The starting design was an antibody Fv directed at a DUF4097 domain-containing protein from Oceanobacillus iheyensis. All structures and binding effects described here were computed, not measured.

Target sequence: MTFDDVVGNITGKTKAGQITFANDHIDQSIQLETGHGKIVLETEQNPANAEFDVQTGSGKIDILGQYTGNTVIGNGENLIKLKTGAGSITIY

Starting heavy chain (HC) and light chain (LC): VH: EVKLVESGGGLVKLGGSLKLSCAASGFNIEDYWMSWVRQTPEKRLELVAAIIHDDGYTYYPDTVKGLFTISRDNAKNTLYLQMSRLKSEDTALYYCTRYSGSEQNVPGILYWGQGTSVTVSS VL: DIVLTQSTSSLSASLGDRVTITCRASQDIYNYLSWYQQRPDGTVKLLIYYASKLLSGVPSRFSGSGSGTDYSLTITNLEQEDIATYFCQQQFNGKKPTFGGGTKLEIK

Numbering runs sequentially along each chain. HC Trp33 lay against target Leu64, Gly65 and Tyr92, HC Asp31 formed a salt bridge with target Lys60, and CDR-H3 followed the target loop from Gln66 to Thr68. The LC covered target Gln45 to Ala48, while LC Lys95 paired with target Glu42.

## Trial 1: LC G94P

LC Gly94, in CDR-L3, only grazed target Glu44 and Asn46. Proline was expected to help greatly, and this design became the current lead. The ring rested against target Gln45 and Asn46, while HC Ser102 traded packing for hydrogen bonds to the target backbone. Proline probably both filled space and stiffened the loop in a useful shape.

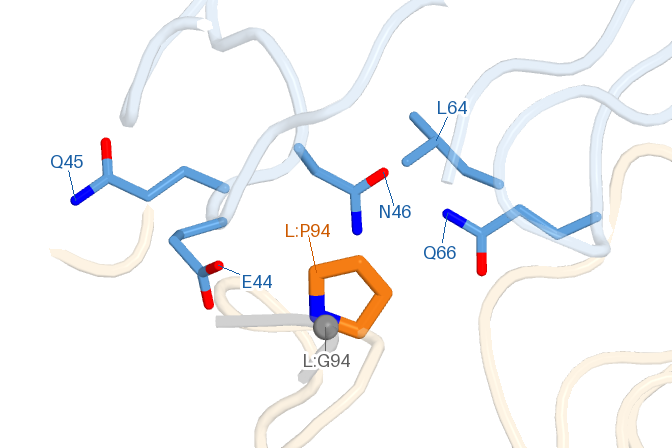
LC G94P, with the old residue in gray, the new one in orange, and target Glu44, Gln45, Asn46, Leu64 and Gln66 in blue. Only one of the repeated predictions is pictured each time, with dashes for its possible hydrogen bonds; the description keeps to bonds found in a majority of the models.

## Trial 2: LC Y32D

In CDR-L1, LC Tyr32 leaned on target Asn46 and Pro47 and hydrogen-bonded to target Tyr67 and the Pro47 backbone. Aspartate was expected to hurt badly, so tyrosine stayed. The complex could not be modelled reliably, leaving no new contacts to interpret. A short, charged side chain was presumably a poor substitute for the ring's broad surface.

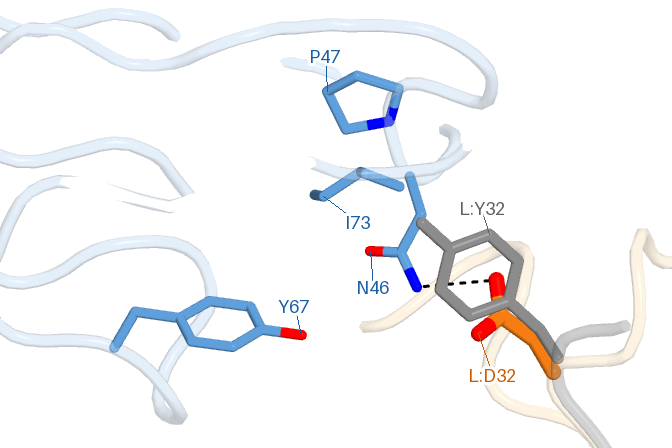
LC Y32D with target Asn46, Pro47, Tyr67 and Ile73.

## Trial 3: LC N93L

LC Asn93 made only glancing contact with target Glu44 and Gln45 from CDR-L3. The switch to leucine was expected to help and was carried forward. Leucine settled against target Gln45, probably exploiting the nonpolar stem that even a polar side chain offers.

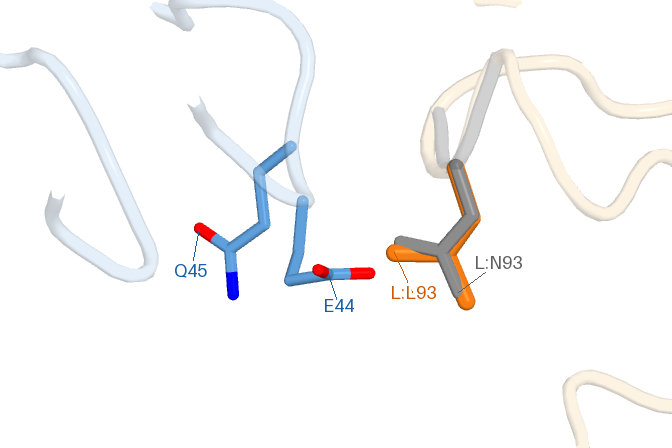
LC N93L beside target Glu44 and Gln45.

## Trial 4: LC K95T

In the current lead, LC Lys95 of CDR-L3 formed a salt bridge with target Glu44, hydrogen-bonded to the target Thr43 backbone and lay against target Tyr92. Threonine was expected to hurt severely and was dropped. It held no stable target contact, and HC Ser102 lost its hydrogen bonds to the target. Threonine likely lacked both the reach and the charge for this site.

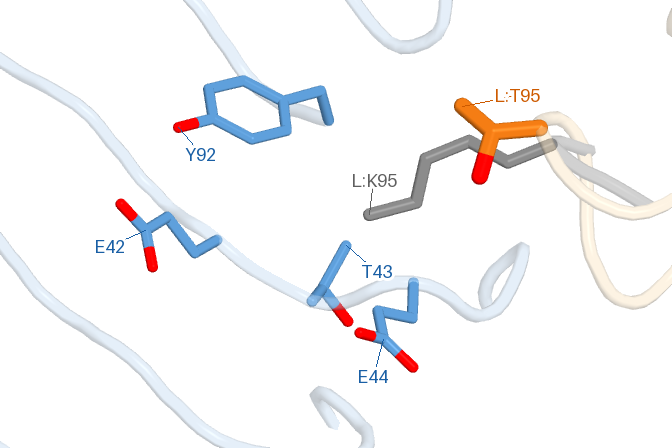
LC K95T with target Glu42, Thr43, Glu44 and Tyr92.

## Trial 5: HC S102G

HC Ser102, in CDR-H3, hydrogen-bonded to the backbone of target Ile63, Tyr67 and Thr68. Glycine was expected to help, and it joined the current lead. Yet it merely brushed target Gly65 through Thr68, and HC Asn105 lost contacts with target Gln66 and Thr68. The contacts do not explain the gain, though relief of loop strain is one possibility.

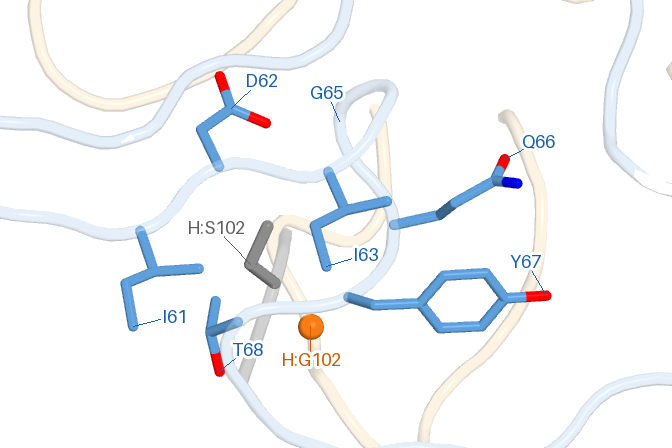
HC S102G near target Ile63 and Gly65 through Thr68.

## Trial 6: HC W33Y

HC Trp33, in CDR-H1, hydrogen-bonded to target Asp62 and covered target Leu64, Gly65 and Tyr92. Tyrosine was expected to hurt and was not kept. It packed against target Asp62, Leu64 and Gly65 and bonded to the target Ile91 backbone, but the Asp62 hydrogen bond and Tyr92 contact disappeared. A single ring apparently could not span the patch as the indole did.

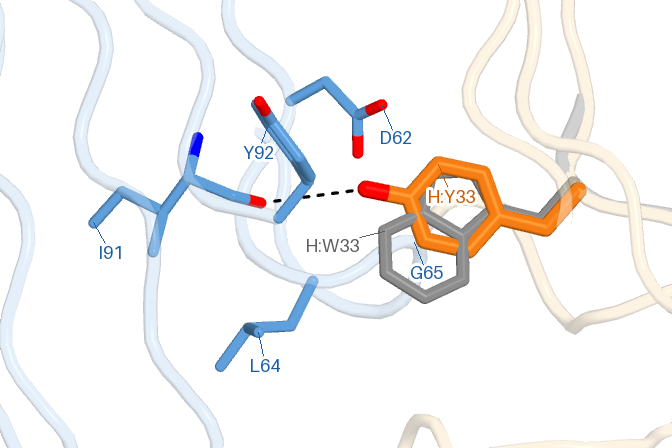
HC W33Y with target Asp62, Leu64, Gly65, Ile91 and Tyr92.

## Trial 7: HC G101V

HC Gly101 of CDR-H3 shared a backbone-to-backbone hydrogen bond with target Gly65. With valine expected to hurt, the current lead stood. The bond survived and valine added packing on target Gly65, but among other shifts, HC Gly108 lost its hydrogen bond to target Gln66. The branched side chain may have distorted the loop at a cost the added contacts could not repay.

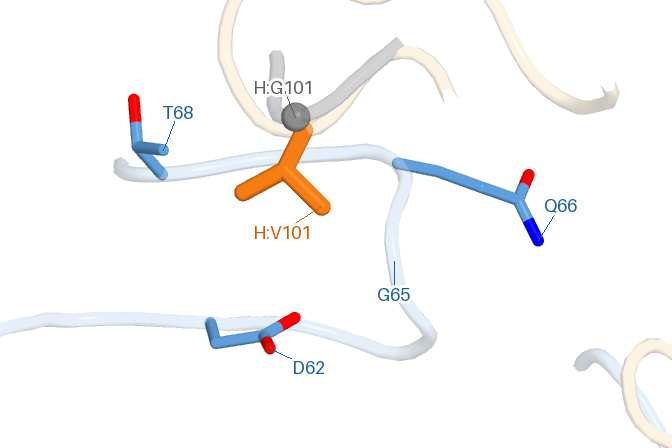
HC G101V near target Asp62, Gly65, Gln66 and Thr68.

## Trial 8: LC K95N

LC Lys95 still contacted target Tyr92 and the target Thr43 backbone, although the current lead showed no salt bridge there. This mutation was expected to hurt greatly and was discarded. Like threonine, asparagine found no lasting contact, suggesting that polarity alone could not replace a long side chain with a positive tip.

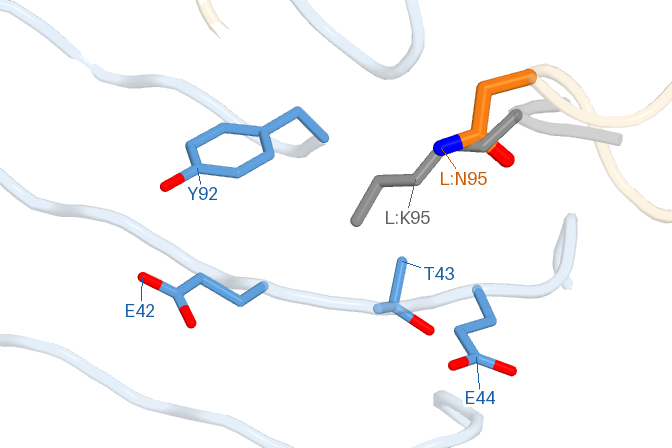
LC K95N beside target Glu42, Thr43, Glu44 and Tyr92.

## Trial 9: HC W33E

Glutamate replaced the HC Trp33 indole that bridged target Asp62, Leu64, Gly65 and Tyr92. It was expected to hurt badly, so tryptophan remained. Only faint contact with target Leu64 and Gly65 was left. Lost packing probably mattered, and a negative charge near target Asp62 may have added repulsion.

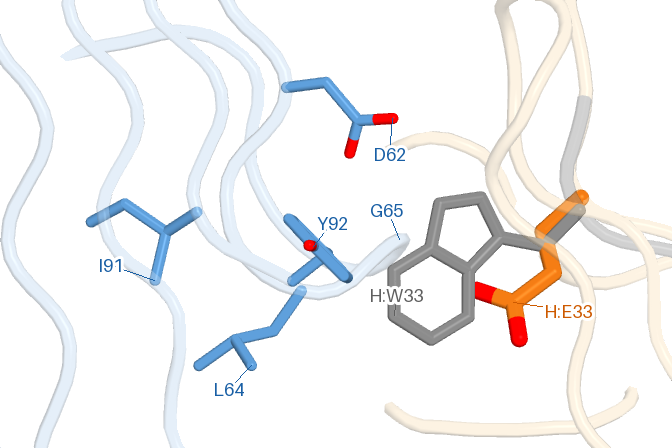
HC W33E among target Asp62, Leu64, Gly65, Ile91 and Tyr92.

## Trial 10: LC K96E

LC Lys96, in CDR-L3, scarcely reached target Glu44. Reversing its charge was expected to hurt, and lysine was retained. Glutamate made no consistent target contact. Because charges interact at a distance, an acid may have been unwelcome near target Glu44 even without touching it.

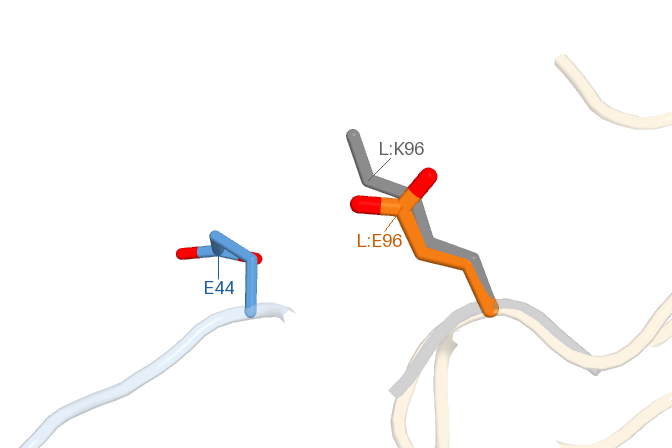
LC K96E with target Glu44.

## Trial 11: LC Y32Q

LC Tyr32 sat against target Asn46 and Pro47, hydrogen-bonding to the latter's backbone. Glutamine was expected to hurt and was set aside. It preserved that bond and added one to target Asn46, but no longer packed against target Pro47, and neighbouring contacts rearranged. Together with the aspartate result, this suggested that the ring contributed something hydrogen bonds could not replace.

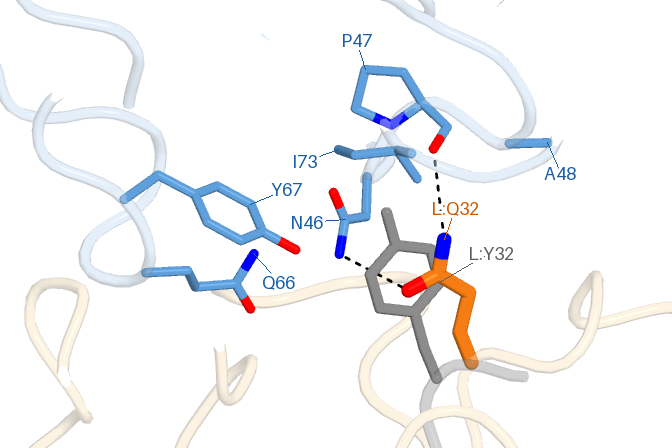
LC Y32Q near target Asn46, Pro47, Ala48 and Tyr67.

## Trial 12: LC F92Y

LC Phe92, in CDR-L3, rested on target Gln45 and Asn46 and shared a backbone hydrogen bond with the latter. Tyrosine was expected to make little difference, so the current lead was unchanged. Those contacts persisted, joined by a hydrogen bond to target Gln45 that perhaps only replaced bonds to water.

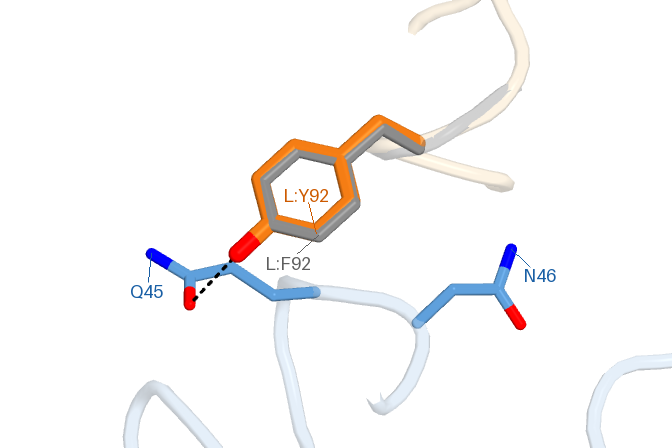
LC F92Y beside target Gln45 and Asn46.

## Trial 13: HC W33A

This mutation cut HC Trp33 back to a methyl group, removing the rings that met target Asp62, Leu64, Gly65 and Tyr92. It was expected to hurt severely and was not adopted. Alanine offered only a hydrogen bond from its backbone to target Asp62, while HC Gly101, HC Gly108 and LC Lys95 lost hydrogen bonds to the target. All three substitutions pointed to tryptophan as an anchor, with an aromatic replacement costing least.

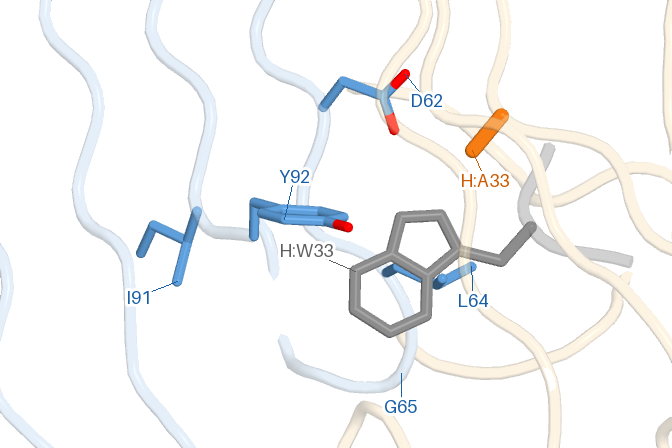
HC W33A with target Asp62, Leu64, Gly65, Ile91 and Tyr92.

## Trial 14: LC Y30F

LC Tyr30, in CDR-L1, lay against target Ala48. Removing its hydroxyl was expected neither to help nor to hurt appreciably, and tyrosine stayed. Phenylalanine made the same contact, so the ring seemed sufficient.

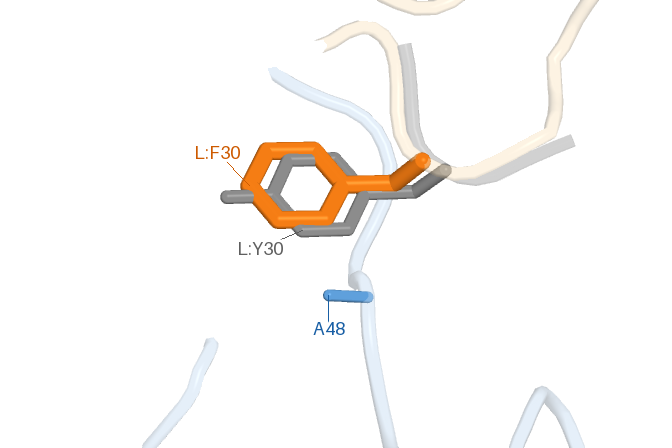
LC Y30F beside target Ala48.

## Trial 15: LC P94N

LC Pro94 nestled against target Gln45 and Asn46. Asparagine was expected to hurt greatly, leaving proline in place. The new residue formed a backbone hydrogen bond with target Glu44 and touched target Asn46 and Leu64, but neither it nor LC Leu93 packed against target Gln45. Like glycine, asparagine probably could not hold the loop as proline did.

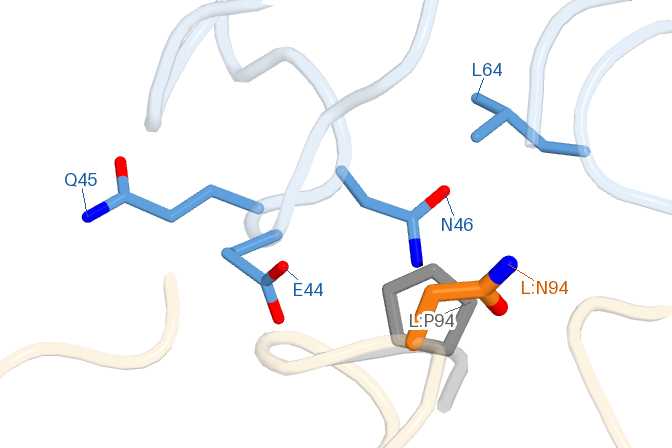
LC P94N with target Glu44, Gln45, Asn46 and Leu64.

## The final design

The best design combined LC N93L + LC G94P + HC S102G. It was predicted to bind far better than the starting Fv, with a confidently modelled interface.

Final sequences: VH: EVKLVESGGGLVKLGGSLKLSCAASGFNIEDYWMSWVRQTPEKRLELVAAIIHDDGYTYYPDTVKGLFTISRDNAKNTLYLQMSRLKSEDTALYYCTRYSGGEQNVPGILYWGQGTSVTVSS VL: DIVLTQSTSSLSASLGDRVTITCRASQDIYNYLSWYQQRPDGTVKLLIYYASKLLSGVPSRFSGSGSGTDYSLTITNLEQEDIATYFCQQQFLPKKPTFGGGTKLEIK

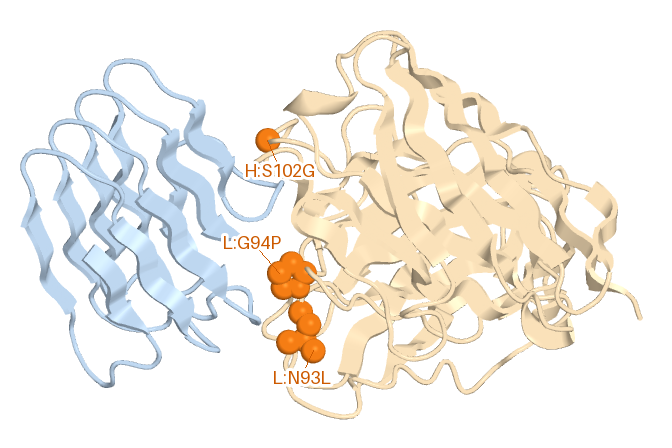
The whole final complex, with the target in pale blue, the binder in pale orange and side chains that differ from the start as orange spheres.

## What this target wants

On the HC, the predictions favor tryptophan at position 33, covering target Leu64, Gly65 and Tyr92 while donating a hydrogen bond to target Asp62. Beside the target's Gly65 to Thr68 loop, they prefer glycine to valine at HC 101 and to serine at HC 102. The final model also paired HC Asp31 and Asp55 with target Lys60 and Lys38, respectively, though no trial tested those salt bridges.

On the LC, they favor close packing along target Gln45 to Pro47, supplied by Leu93, a rigid Pro94 and an aromatic Tyr32. LC 95 calls for lysine, long enough to reach target Thr43 and Tyr92. Either phenylalanine or tyrosine suits LC 30 and LC 92.

The predictions argue against shrinking HC Trp33, LC Tyr32 or LC Lys95, giving up LC Pro94, or placing acids at HC 33, LC 32 or LC 96. They also discourage trading established packing for a new hydrogen bond.